# Varying an antibody Fv against a Hymenobacteraceae histidine kinase

The binder covers a helical surface of a histidine kinase from Hymenobacteraceae, where exposed isoleucines, a leucine and a tyrosine lie among basic, acidic and small polar side chains. All structures and outcomes here are computed predictions, not measurements.

Target, possibly a single domain: MNAAQSDLQQLRIKLILFKSKVRSAVYGGTPDEEFFSSSGPVSQWFRTIGAVRYSHLAEYSAMAKIFKELQTTAAHLIGLYRSGKIEEAHEGLQNIDKLSEQLTRLISALEVRLV

Starting Fv: VH: QVQLVQSGAEVKKPGSSVKVSCKASGGSFLNYGVGWVRQAPGQGLEWVGSVLAIIDKTNYARKFQGRVTITADKSSNIAYMELTSLRFEDTAVYYCARGEVGASSDGNLYFYTYMDVWGQGTTVTVSS VL: QSALTQPPSASGSPGQSVTISCTGTYNDDGELDSVSWYQQHAGKVPKLMIFESKHRSSGVPDRFSGSKSGNTASLTVSGLQAEDEADYYCSSSDRSEGIIVFGGGTKLTVL

This is the structural model for those sequences.
């Protein structure tokens, strides 16, 4: 596994954790505010590894855009849950799943290009 | 709505192998675990193993270690379970199921026990 | 932990409550991980009823509830109905080995 493959594998794992933490937050878990902040591991991957090594690639730009949508959607669902719109928050997890799949497909497309 | 459709029933001789397929439609396996669970006639549910295809992570029940291979083809949305050196005791219905995957803060992945989408089952009969 | 123990059977009359236990037998670390409960009618595929020990899966009536304390999880079916007659399985993770374990199952009979 080369350096690019390792970078992208780390991002895949962080995205699975992101998805898991959104689900936890809308099922009564305490939201991990540090994880969702600009210092959280997915944001850090983009700001450090991604920005330094991959920001010149079109796939990276698309990945960053989808991650921004993921963050916005997560915040929205947590807001729905906090305001008592529990079923709406649960239904909205489909959007997290869809965006996560889109991002994962872009990660794989970038990986193919770099191999 | 995601659905899991499994390959048809199989009749096999002892010592041979079987490969059961599980295709997702209306969704994908991409960021999910795919588990395989079997049920022998009149018996309970038994976990065989699971795969997270996007990172090629697999875990197998100790009982099946060395005889089972679980794979997933990301491009076709098909998961497979291959069981080798078949015995009479392997006669069972084999289910595939899709479930969530968790991660620890250290980044270690583990398969959650809850699998909310199940295939229809594939009967594998081992007889001479 | 490598085994989960359930009673082989349970029964109740319509309208009563029944509780099915699920206990880890080889885990001395203090508690079970996330526990799931599955319902299986004869000849049917298993259906997820409860996940993460206490959350009902979509479409599951609120008369099904789950709890966990230490090394024991419980599924309670209140307001028992004839359609609740089925086999019930608990499942948990063995985090030390990264595997999934099922209990032996409980046949619930509605009298």

Numbering is sequential along each chain. Binder residues are marked VH or VL, and unmarked residues belong to the target. Each variant is built on and compared with the current lead, initially the starting Fv.

## 1. VH I55Y/Y114I

VH I55Y/Y114I underperforms badly in silico. In the current lead, VH Ile55 in CDR-H2 only grazes Gln9, as VH Tyr114 in CDR-H3 does Arg23. The variant has no reliable pose, and these faint contacts do not explain the loss.

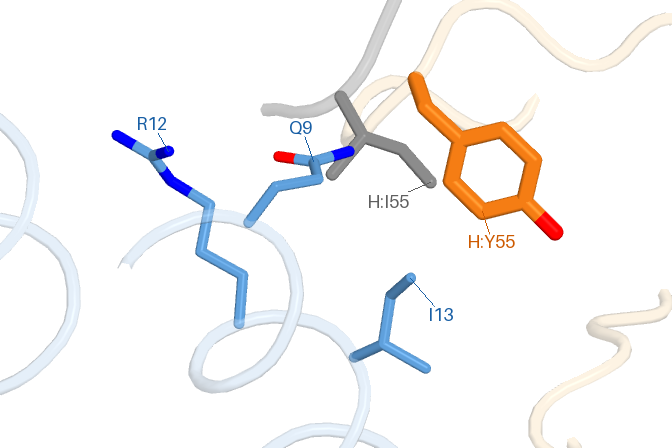
VH I55Y near Gln9, Arg12 and Ile13, with the old side chain gray, the new one orange and target residues blue. Only one of the repeated predictions is pictured each time, with dashes for its possible hydrogen bonds; the discussion ignores those that don't recur across predictions.

## 2. VH L30R/A103L

This pair comes out far behind in the prediction. VH Leu30 in CDR-H1 lies against Glu101, Thr104 and Arg105, while VH Ala103 in CDR-H3 touches Leu17. No dependable pose emerges; arginine might be repelled by Arg105, or leucine might crowd Leu17.

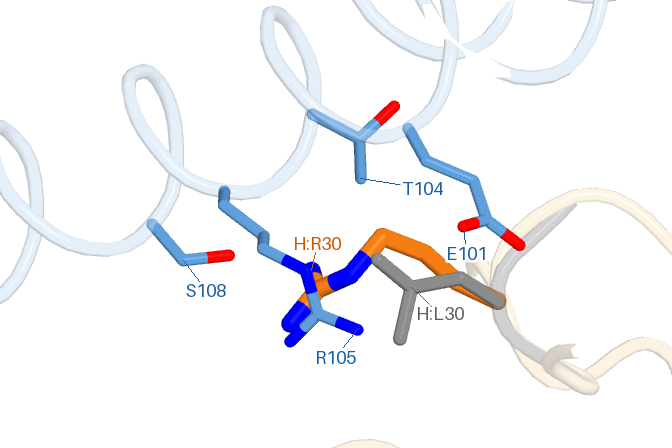
VH L30R overlaid on the earlier design's pose, near Glu101, Thr104 and Arg105.

## 3. VH I55Y/F111L

VH I55Y/F111L is predicted to destabilize the complex greatly. VH Phe111 in CDR-H3 has no steady target contact to lose, and the variant's placement is uncertain. Both variants carrying VH Tyr55 fare poorly, hinting that the ring fits badly near Gln9, though neither isolates it.

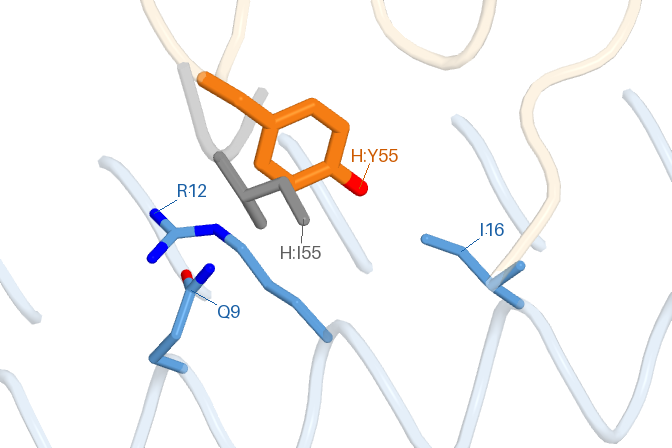
VH I55Y beside Gln9, Arg12 and Ile16.

## 4. VH L30I/A103V

In silico, VH L30I/A103V underperforms. VH Ile30 keeps only Thr104 of the leucine's three partners, while VH Val103 reaches Ile16 as well as Leu17. Lys19 loses its backbone hydrogen bond with VH Asn31 and its salt bridge with VH Glu100, which may outweigh the added nonpolar contact.

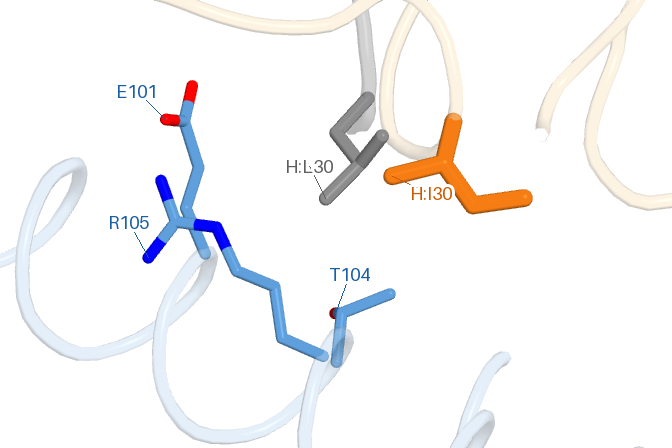
VH L30I beside Glu101, Thr104 and Arg105.

## 5. VH Y32D/L52D/V101L

The prediction puts this triple far behind. In the current lead, VH Tyr32 hydrogen-bonds to Asp97, VH Val101 rests on Ile16, and VH Leu52 makes no stable contact. The variant cannot be placed reliably, but trading a hydrogen-bond donor for a negative charge near Asp97 is a plausible cost.

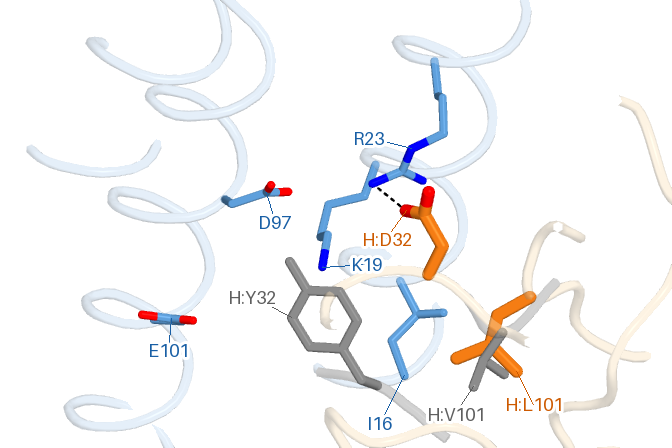
VH V101L and Y32D with Ile16, Lys19, Arg23 and Asp97.

## 6. VH N31D/A103V

A large predicted destabilization follows VH N31D/A103V, with no trustworthy pose. VH Asn31 normally hydrogen-bonds to Thr104 and the Ser100 backbone, and makes a backbone hydrogen bond with Lys19. Aspartate lacks the amide donor, which may break this network. VH Val103 also appears in the milder loss of variant 4, though with a different partner substitution.

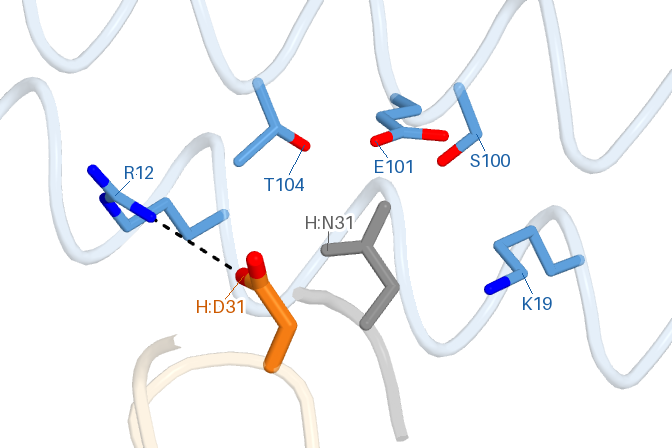
VH N31D among Lys19, Ser100, Glu101 and Thr104.

## 7. VH I54L/E100Q/L109S

These three substitutions come out behind in the prediction. In CDR-H2, VH Leu54 adds Ile16 and Thr104 to the isoleucine's contact with Arg12. However, VH Gln100 gives up the glutamate's salt bridges to Lys19 and Arg23, and VH Ser109 barely reaches Ile13, where leucine covered Ile13 and Ile16. The lost charge pairing and nonpolar cover probably dominate.

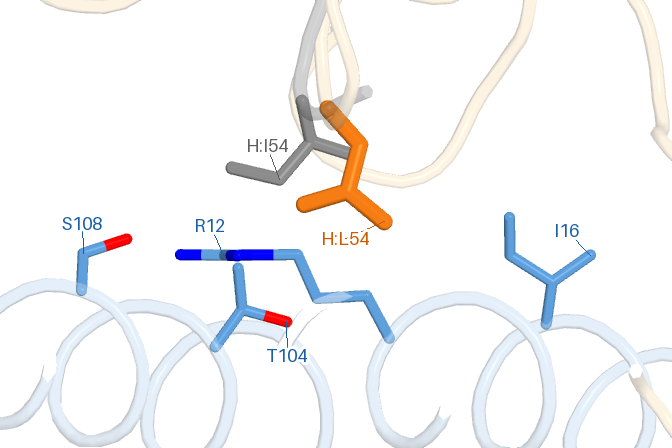
VH I54L near Arg12, Ile16 and Thr104.

## 8. VH L30M with VL F51P

VH L30M with VL F51P is predicted to destabilize the complex. VH Met30 touches only Thr104, and proline at VL framework position 51 removes the phenylalanine's packing on Tyr27. VH Ser28 also loses its hydrogen bond to Glu101. A new salt bridge from VL Glu52 to Arg23 apparently does not compensate.

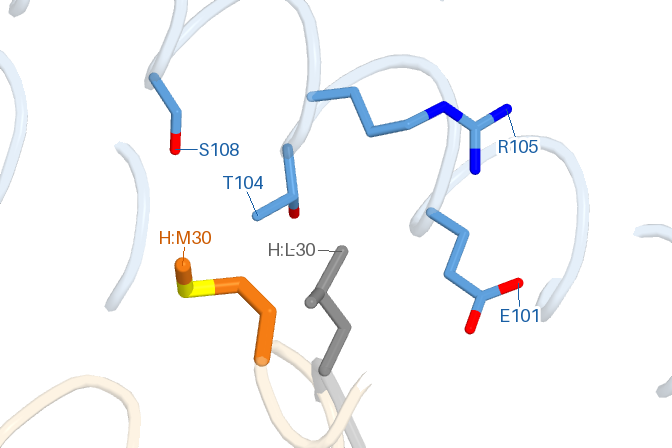
VH L30M beside Glu101, Thr104 and Arg105.

## 9. VH L30F/S104L/Y114S

This combination underperforms by a wide margin in silico and yields no credible pose. VH Ser104 and VH Tyr114 only brush Leu17 and Arg23, respectively. Phenylalanine may be too bulky for the VH Leu30 site, but the three effects cannot be separated.

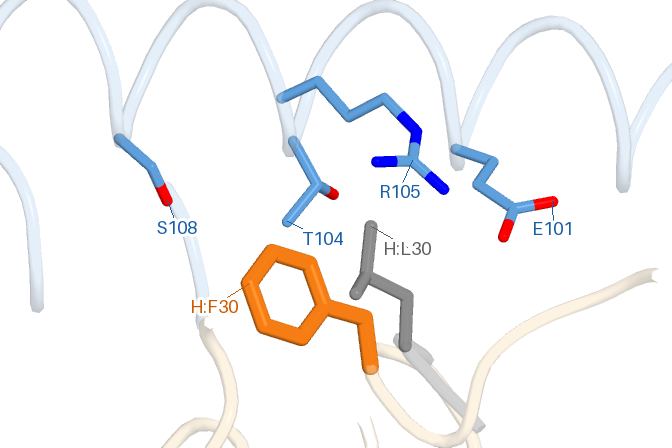
VH L30F near Glu101, Thr104 and Arg105.

## 10. VH L30Q/A103L

VH L30Q/A103L falls far behind in the prediction, its binding geometry unresolved. Glutamine puts a polar amide where VH Leu30 packed against Thr104 and its neighbors. As in variant 2, VH Leu103 replaces a small side chain beside Leu17, so crowding there is also possible.

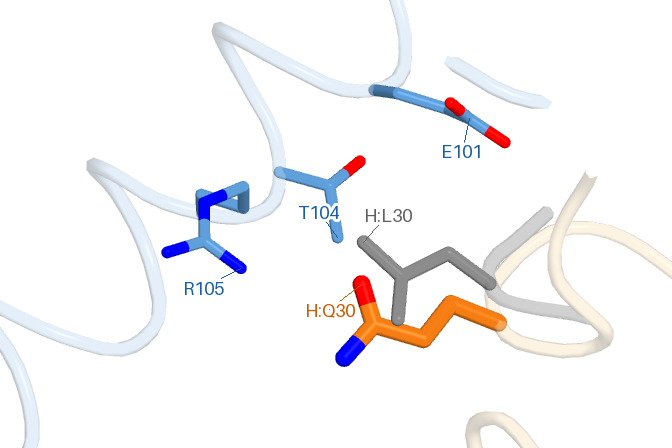
VH L30Q facing Glu101, Thr104 and Arg105.

## 11. VH L30D/D106G

The current lead outperforms VH L30D/D106G in silico. VH Asp30 retains Thr104 but loses Glu101 and Arg105, and the hydrogen bond from VH Ser28 to Glu101 disappears, possibly reflecting repulsion between the acids. VH position 106 has no lasting target contact as aspartate or glycine.

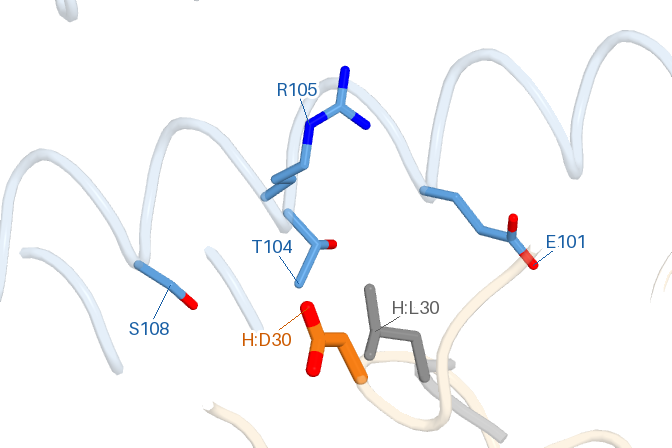
VH L30D next to Glu101, Thr104 and Arg105.

## 12. VH I54L/Y114H with VL F51L

This variant comes out behind in the prediction. VH Leu54 adds Ile16 packing and a backbone hydrogen bond to Gln9, VH His114 hydrogen-bonds to Arg23, and VL Leu51 still meets Tyr27. The cost may lie in CDR-H1, where VH Leu30 loses Arg105, VH Asn31 its bond with Lys19, and VH Tyr32 its bond with Asp97.

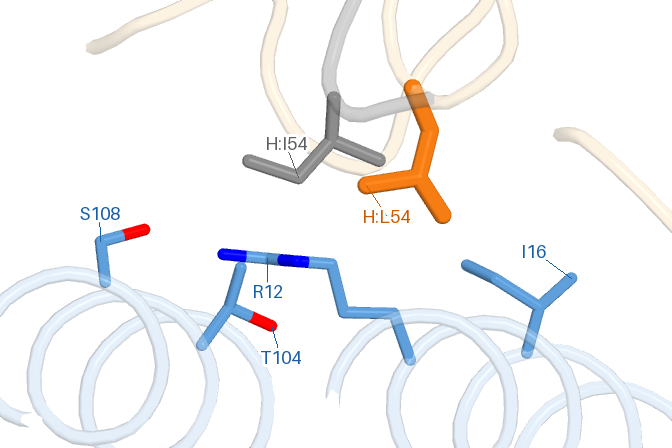
VH I54L with Arg12, Ile16 and Thr104.

## 13. VH S28H/I54T/Y112S

VH S28H/I54T/Y112S outperforms in silico and becomes the current lead. In CDR-H1, VH His28 hydrogen-bonds to Asp97 and Glu101, where serine reached only Glu101. VH Thr54 keeps the Arg12 packing, and VH Ser112 drops a marginal contact with Ser20. Better engagement of the acidic pair may offset VH Asn31 losing its bonds with Lys19 and Ser100, though no substitution is tested alone.

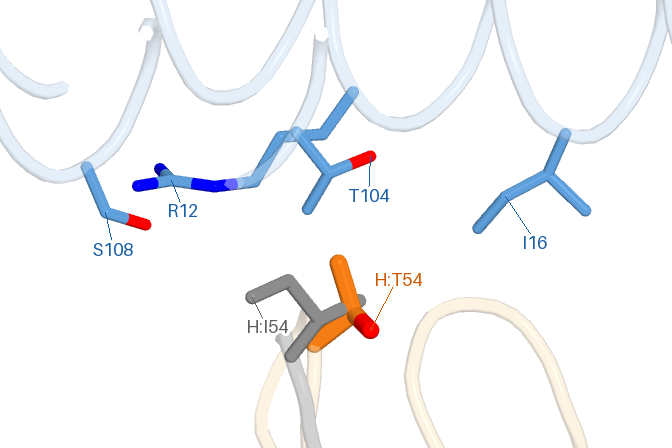
VH I54T beside Arg12, Ile16 and Thr104.

## 14. VH H28T/L30I

VH H28T/L30I is predicted to stabilize the complex further, and both substitutions carry forward. VH Thr28 gives up the histidine's hydrogen bonds, but VH Ile30 adds Glu101 to the leucine's contacts with Thr104 and Arg105. VH Asn31 regains its bonds with Lys19 and Ser100, suggesting a better-seated loop. L30I is also part of the loss in variant 4, so its value may depend on the accompanying residues.

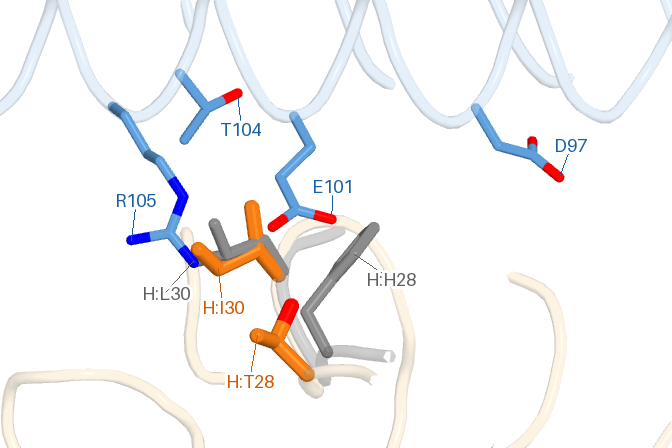
VH L30I and H28T with Asp97, Glu101, Thr104 and Arg105.

## 15. VH T54A/L109R

In the prediction, VH T54A/L109R comes out far behind. VH Ala54 only skims Arg12 and Ile16, on which threonine packed. VH Arg109 loses the leucine's hold on Ile13, Ile16 and Leu17, a nonpolar patch that probably suits a charge poorly. The salt bridge from VH Glu100 to Arg23 also disappears.

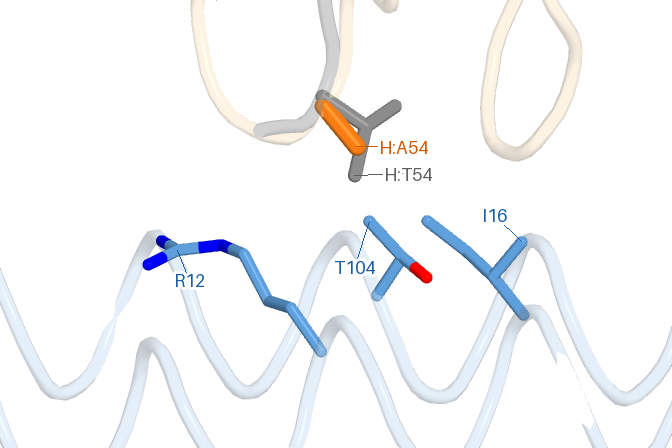
VH T54A near Arg12, Ile16 and Thr104.

## The final design

Variant 14 is the best overall. It carries VH S28T/L30I/I54T/Y112S relative to the start and comes out far ahead of it in the prediction, with a confidently modelled interface.

Final Fv: VH: QVQLVQSGAEVKKPGSSVKVSCKASGGTFINYGVGWVRQAPGQGLEWVGSVLATIDKTNYARKFQGRVTITADKSSNIAYMELTSLRFEDTAVYYCARGEVGASSDGNLYFSTYMDVWGQGTTVTVSS VL: QSALTQPPSASGSPGQSVTISCTGTYNDDGELDSVSWYQQHAGKVPKLMIFESKHRSSGVPDRFSGSKSGNTASLTVSGLQAEDEADYYCSSSDRSEGIIVFGGGTKLTVL

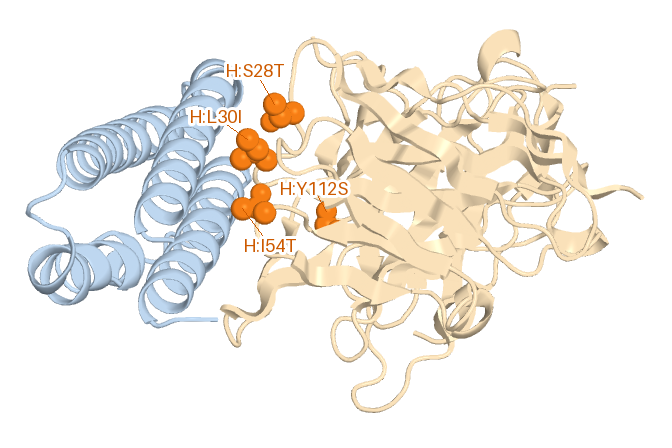
The final complex, with the target pale blue, the binder pale orange and side chains that differ from the start as orange spheres.

## What this target wants

The predictions favor aliphatic cover for Ile13, Ile16 and Leu17, supplied by VH Leu109 and VH Val101. Beside them, VH Thr54 and VH Ile55 provide compact, branched side chains against Arg12. Lys19 and Arg23 suit an acid, VH Glu100, with VH Tyr114 also hydrogen-bonding to Arg23.

In CDR-H1, the favored arrangement is a branched aliphatic residue at VH 30 against Glu101, Thr104 and Arg105, an amide at VH 31 for Ser100 and Thr104, and a donor such as VH Tyr32 for Asp97. VL Phe51 and VL His55 supply rings against Tyr27.

Since every variant combines substitutions, the cautions are tentative. The predictions disfavor acids at VH 30 to 32, polar or charged residues at VH 109, tyrosine at VH 55 and larger residues at VH 103. They also suggest avoiding new contacts that come at the expense of the CDR-H1 network as a whole or the VH Glu100 salt bridges.